# Fitting a nanobody to the helical surface of TerB

A surface rich in charged and polar side chains is hard to bind, because water already satisfies them and a binder must replace the hydrogen bonds it displaces. This site on the tellurite resistance protein TerB, from Flavobacteriaceae, posed that problem, with lysines, glutamates and threonines surrounding a few nonpolar residues. All structures and outcomes here were predicted computationally, and none was tested by experiment.

Target sequence: MKSNENHWSKTELQIYILLLCANADSIETEEEMELIKSKTNMQTLKKLYNEYTGDSEDERLEKISKNLQFHDFTHMELMEFREEINEVFHADKKFTMMERNLDRILDNIIY

Starting nanobody: QVQLQESGGGLVQAGGSLRLSCAASGRTSNLNSMGWFRQAPGKEREFVTAINWDGDTTNYADSVKGRFTISRDNAKNTAYLQMNSLKPEDTAVYYCAGNGFLINTREKFYRYWGQGTQVTVSS

Computed backbone of the complex, before any changes:
């Protein structure tokens, strides 16, 4: 039996990815956290933040990949998702250290 | 693709109420949030409210808090905007908008748009 007990909703998956991006350089900012707080409720955010901080880097990437596959995202949906992340985090200044791994995960789901 | 269709607009006296509906059709699995924007004559389109599709998280513009309530019926793929205590400044074309990502107050992040429904509040 596959471990289906750890499947996030689409909302939870998207919040978890934002947490990963906000902490890509091990420095989360108040602006980034306020933006994330505006997109979900405190109960969901607290749950995912606790899970995120308890996960290793490898566990985080594996969970994201599994949940992207589970939710059957189309190519178009994944491109829209990437665009929204890039708008939030400015790829040149903040996102660079995580960009390759996240891009590989998203590209693997697309193709 | 997702198609959005508003209904429920009209003329109402100040202090009155209206309920707008936004029915989504097509590939509705593309939606993770829906919201309402409005545009008064001569003004830029502005955020009114939005709701996450599967989490009930909502956001309201300050100008409508306490008067407007967004809700959804996932079985019908429909979002609702209950507008109470309407004021003449609420007069606008109201647009339903949809996004495959989380709620956002900026219209640039909404990919799917309805045609708009007129709400006119007389003094």
């Amino acid at each position: 039996m596959k471990s289906n007990e750890n499947h996030w909703s689409k909302t939870e998956l998207q919040i978890y990815i934002l947490l990963l991006c906000a902490n890509a350089d091990s420095i989360e900012t108040e602006e980034e956290m306020e933006l994330i707080k505006s997109k979900t409720n405190m109960q969901t955010l607290k749950k995912l933040y606790n899970e995120y901080t308890g996960d290793s880097e490898d566990e985080r990437l594996e969970k994201i990949s599994k949940n992207l596959q589970f939710h059957d995202f189309t190519h178009m949906e994944l491109m829209e998702f990437r665009e929204e992340i890039n708008e939030v985090f400015h790829a040149d200044k903040k996102f660079t250290m995580m960009e390759r791994n996240l891009d590989r995960i998203l590209d693997n789901i697309i193709y | 693709q997702v198609q959005l269709q508003e209904s429920g607009g009209g003329l109402v006296q100040a202090g009155g109420s209206l309920r707008l509906s936004c029915a989504a059709s097509g590939r509705t699995s593309n939606l993770n949030s829906m919201g309402w924007f409005r545009q008064a004559p001569g003004k830029e389109r502005e955020f009114v409210t939005a709701i996450n599709w599967d989490g009930d998280t909502t956001n309201y513009a300050d100008s409508v808090k306490g008067r407007f309530t967004i809700s959804r019926d996932n079985a019908k793929n429909t979002a609702y905007l209950q507008m109470n205590s309407l004021k003449p400044e609420d007069t606008a074309v109201y647009y339903c908008a949809g996004n495959g990502f989380l709620i956002n107050t900026r219209e640039k992040f909404y990919r799917y748009w309805g045609q708009g429904t007129q709400v006119t509040v007389s003094s």

Residues are numbered sequentially along each chain, without an antibody numbering scheme. In the starting model, the nanobody's CDR1 and CDR2 loops met the target around S9 to Q14 and K39 to N41, while CDR3 reached across to the acidic helix carrying E80, E84 and E87. Each candidate was made from, and compared with, the best design so far, called the current lead.

## The polar patch around target T11

The first candidate, N32->D in CDR1, underperformed the starting design in silico. The asparagine had hydrogen-bonded to target T11 and Q14. Aspartate has a similar shape but is charged and lacks the amide donor, which may have mattered, although the model gave no reliable placement to inspect.

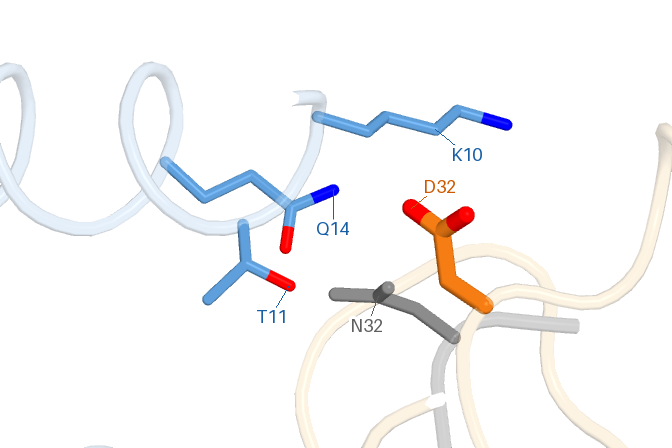
The N32->D change beside target K10, T11 and Q14, with the old side chain in gray, the new one in orange and target residues in blue. In every panel, a dashed line is a polar contact in that particular model; the text counts only contacts that most of the models share.

Predicted binding was also weaker with D54->H in CDR2. The aspartate had hydrogen-bonded to target S9 and T11, whereas the histidine candidate could not be positioned with confidence. A bulky, largely neutral ring was plausibly a poorer partner for those hydroxyl groups.

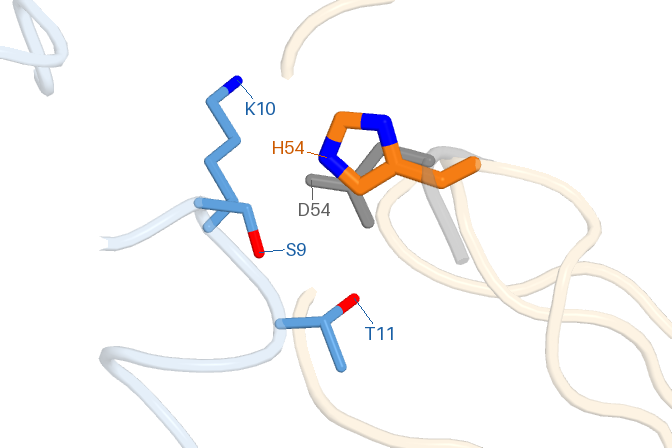
The D54->H change with target S9, K10 and T11.

With N52->E, also in CDR2, computed binding went down. Binder N52 had hydrogen-bonded to the backbone of target K39. Glutamate cannot donate to a backbone carbonyl, a possible explanation that the uncertain new structure could not confirm. The starting design remained the current lead.

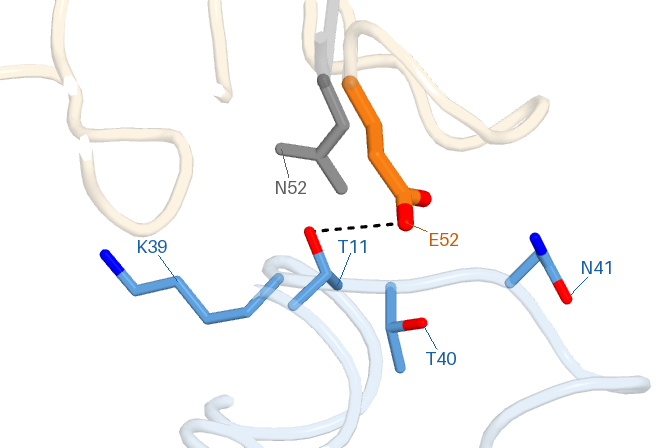
The N52->E change near target T11, K39, T40 and N41.

G55->Q made the nanobody more likely to bind, by the model. This CDR2 glycine had only grazed target N41, but glutamine rested against target T11 and hydrogen-bonded to T40 and T44. Its long, neutral side chain apparently reached hydroxyl groups that glycine could not. Nearby, binder N32 gained contact with target K10, and binder D54 bonded to the backbone of target T11. This candidate became the current lead.

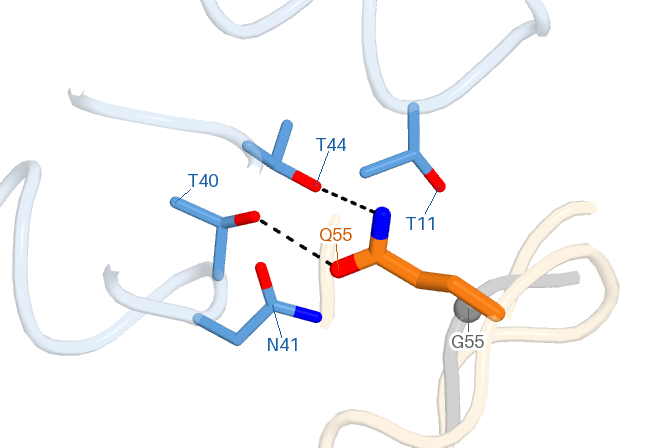
The G55->Q change among target T11, T40, N41 and T44.

N32->T left predicted binding about the same. Asparagine had lain against target K10 and hydrogen-bonded to T11, while threonine hardly reached either. Those contacts seemed dispensable in this design, but the change was not kept.

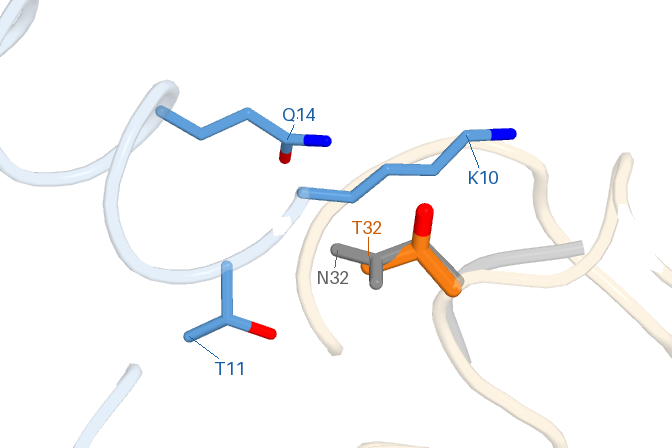
The N32->T change beside target K10, T11 and Q14.

The D54->E candidate outperformed the current lead in silico. Glutamate preserved the bonds to target S9 and T11, and also leaned on target K10 and bonded to its backbone, suggesting that the extra methylene gave useful reach. Binder N52 switched from the target's K39 backbone to T11, while binder N32 lost its K10 contact and binder R27 lost a salt bridge to target D72. E54 was carried forward alongside Q55.

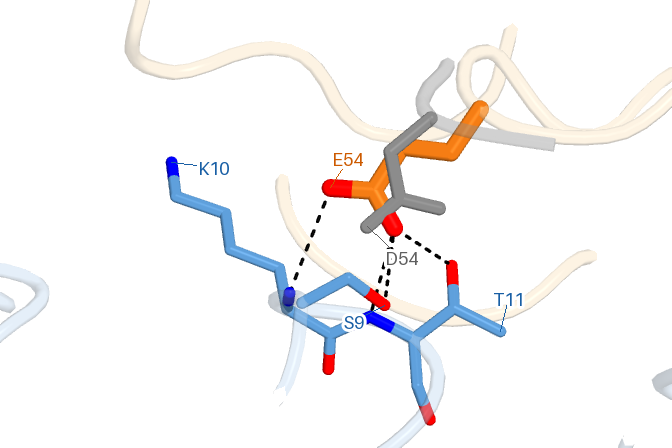
The D54->E change with target S9, K10 and T11.

## The CDR1 edge

Computed binding hardly moved with R27->H. The arginine by now only brushed target D72 and T74, and histidine made no lasting contact, so there was probably little to lose. The current lead kept R27.

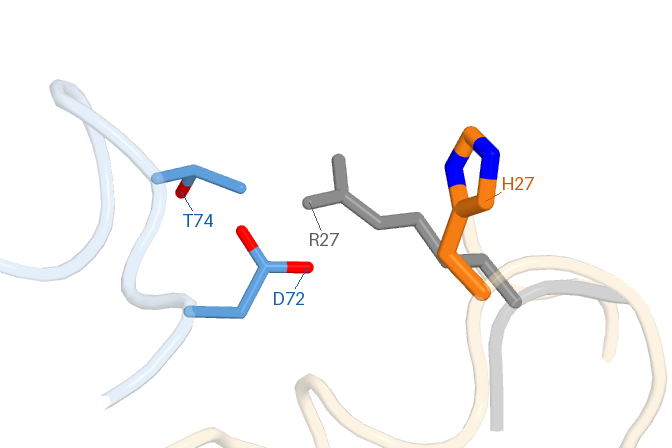
The R27->H change near target D72 and T74.

S29->A likewise performed on a par with the current lead in silico. Both residues hydrogen-bonded to target K10 through their own backbone, which likely explained why the serine hydroxyl was expendable. The change was set aside.

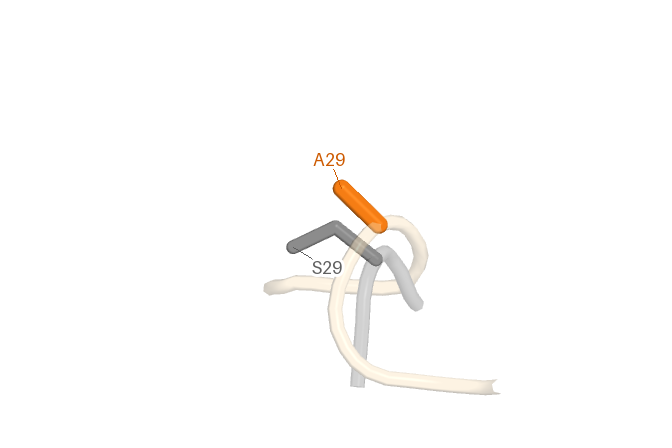
The S29->A change, with no target residue close enough to be drawn.

## CDR3 beside target F73

Predicted binding was stronger with G100->K. Glycine had made only glancing contact with target Q14 and F73. Lysine lay along target K10, F73 and E77, hydrogen-bonded to the backbones of H71 and D72, and formed a salt bridge with E77, while its own backbone bonded to target Q14.

Both parts of lysine seemed useful here, the hydrocarbon stem for packing and the charged tip for pairing with carbonyls and an acid. Binder E54 also gained a salt bridge to target K10, although binder T57 lost its bond to the target's N41 backbone. The current lead now carried D54->E + G55->Q + G100->K.

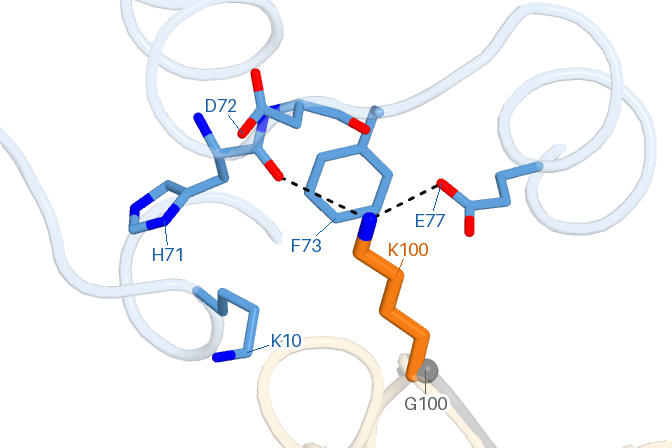
The G100->K change among target K10, H71, D72, F73 and E77.

The F101->L candidate was about as likely to bind as the current lead, by the model. Phenylalanine had touched target Q14, F73, E77, E80 and F81. Leucine retained only E80 and F81, while binder N104 gained a hydrogen bond to target E87. A smaller nonpolar side chain apparently sufficed, but F101 stayed.

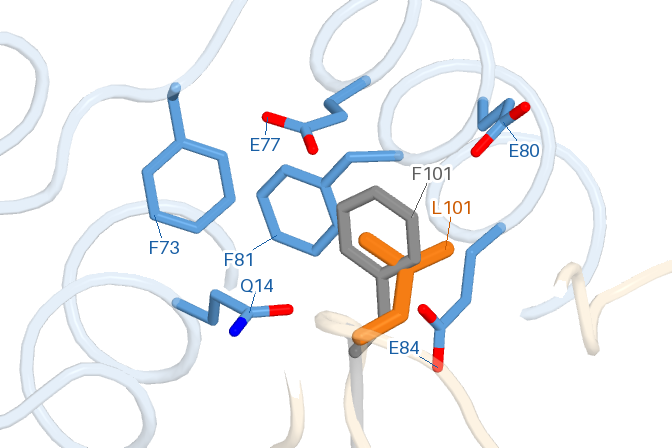
The F101->L change with target Q14, F73, E77, E80, F81 and E84.

## Across the face from target K10 to E87

Made in the current lead, N32->T sharply lowered computed binding. Threonine again gave up the packing on target K10 and the bond to T11. This time, binder E54 also lost its salt bridge and backbone contact with target K10, and binder K100 lost its bond to target Q14. The same change had been neutral before E54 and K100 arrived, which suggested that N32 now supported their contacts. Tolerance in one design need not carry into the next.

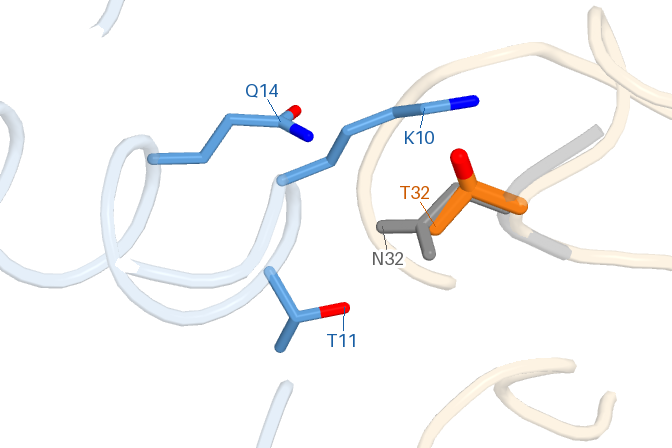
The N32->T change with target K10, T11 and Q14.

N104->G in CDR3 underperformed by a wide margin in silico. Asparagine had scarcely touched target K39 and V88, and glycine still skimmed K39, so direct contacts did not explain the drop. Binder R106 lost its salt bridge to target E87, and glycine may have loosened the loop more broadly.

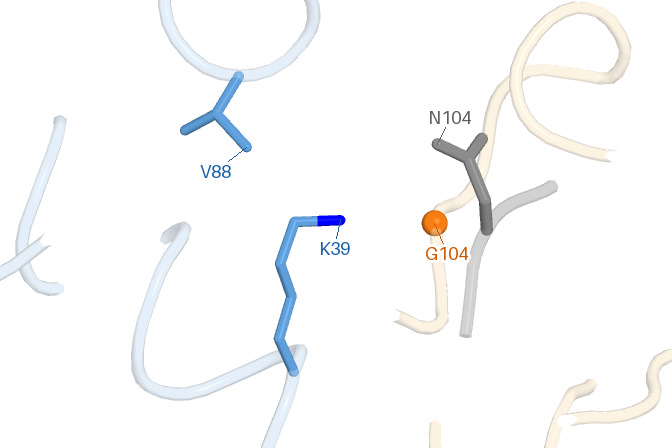
The N104->G change near target K39 and V88.

With L102->M in CDR3, the nanobody was less likely to bind, by the model. Leucine had nestled among target T11, Q14, I15 and K39. Methionine kept the Q14 and K39 contacts but traded T11 and I15 for L18 and F81. Branched leucine probably fitted this hollow better than a flexible, unbranched chain.

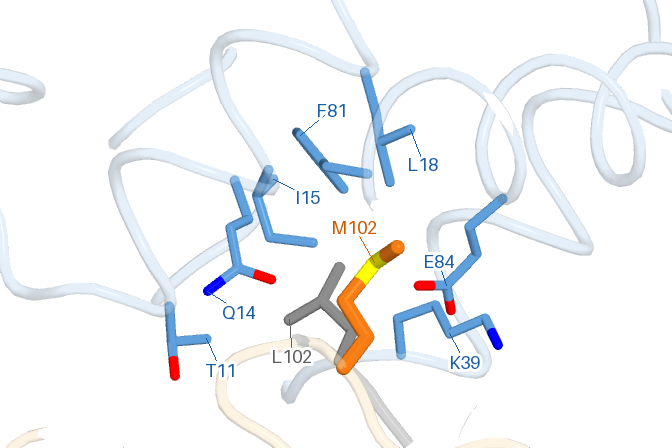
The L102->M change among target T11, Q14, I15, L18, K39 and F81.

The reversion Q55->G made predicted binding far weaker. It removed the side chain that had bonded to target T40 and T44, and the model no longer settled on a trustworthy arrangement. This supported the idea that glutamine anchored CDR2.

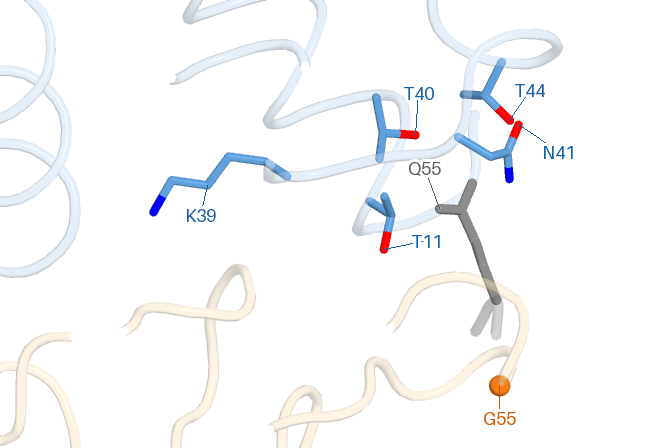
The Q55->G change beside target T11, K39, T40, N41 and T44.

R106->S in CDR3 made no appreciable difference to computed binding and was not adopted. Arginine's salt bridge to target E87 disappeared, and serine found no steady partner. The bridge therefore seemed to contribute little, and its loss alone was unlikely to explain the N104->G result.

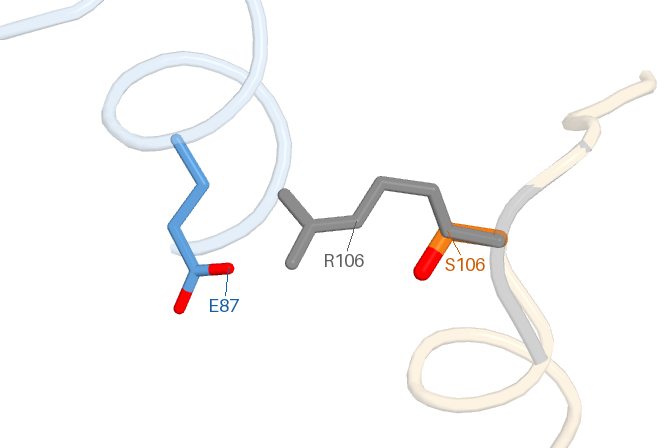
The R106->S change with target E87.

Computed binding went down with E54->Q. Of glutamate's network with target S9, K10 and T11, glutamine retained only hydrogen bonding to T11. Since the two side chains are nearly the same size, the result pointed to the negative charge, consistent with the earlier histidine candidate.

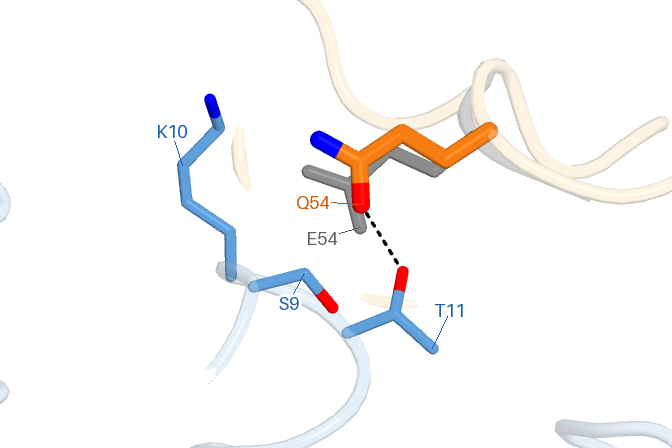
The E54->Q change beside target S9, K10 and T11.

N32->E left the nanobody much less likely to bind, by the model. Glutamate kept contact with target K10 and T11 and even added a bond to the T11 backbone. Yet binder E54 and K100 lost the same interactions as they had with threonine here. A second acid near target K10 may have disturbed E54, outweighing the local gain.

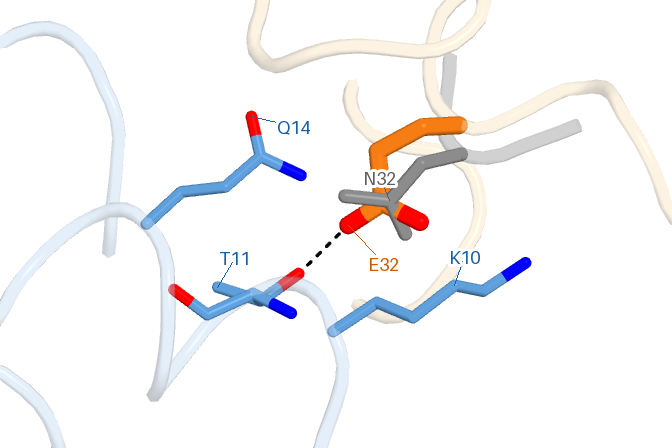
The N32->E change with target K10, T11 and Q14.

Predicted binding was much weaker with L102->Q. Leucine had packed against target T11, Q14, I15 and K39, and no dependable structure emerged for glutamine. Burying a polar amide beside I15 would probably cost hydration without enough compensation, a larger mismatch than methionine's difference in shape.

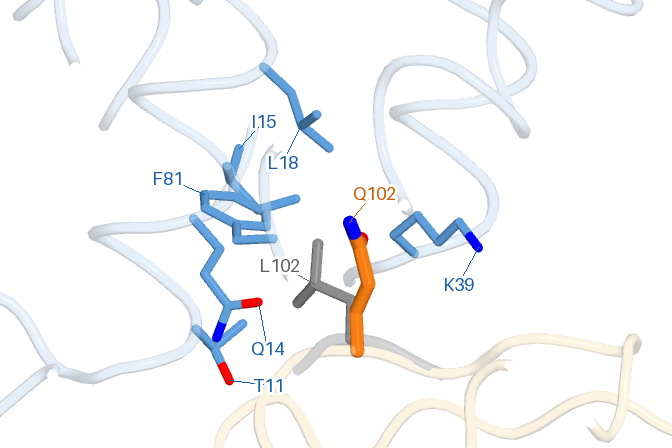
The L102->Q change laid onto the earlier design's pose, with target T11, Q14, I15, L18, K39 and F81.

## The interface as a whole

The best design overall carried D54->E + G55->Q + G100->K. It far outperformed the starting nanobody in silico, and its interface was predicted with moderate confidence.

Final nanobody: QVQLQESGGGLVQAGGSLRLSCAASGRTSNLNSMGWFRQAPGKEREFVTAINWEQDTTNYADSVKGRFTISRDNAKNTAYLQMNSLKPEDTAVYYCAGNKFLINTREKFYRYWGQGTQVTVSS

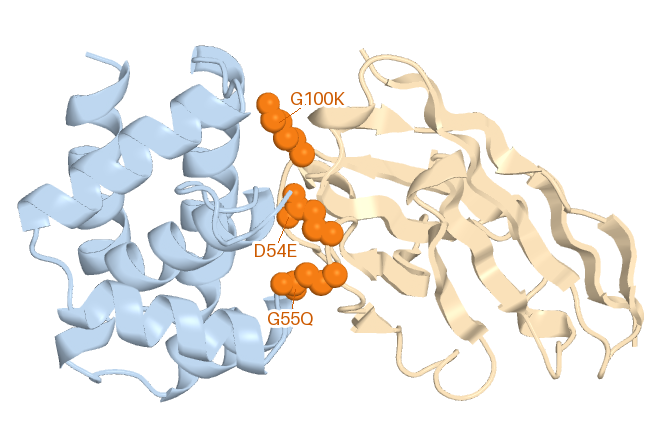
The whole final complex, with the target in pale blue, the binder in pale orange and the side chains from D54->E + G55->Q + G100->K as orange spheres.

For this target, the predictions favored a long acid at binder position 54, facing target S9, K10 and T11, and a glutamine at 55, reaching target T40 and T44. In CDR3 they favored lysine at 100, extending past target F73 to E77, and a branched, nonpolar leucine at 102 against target I15. Binder N32 and N104 were best retained, apparently for their support of neighboring contacts. Binder positions 27, 29, 101 and 106 tolerated the replacements tried.

The predictions argued against acids at binder positions 32 and 52, threonine at 32 once E54 and K100 were present, loss of the charge at 54, glycine at 55 or 104, and methionine or especially glutamine at 102.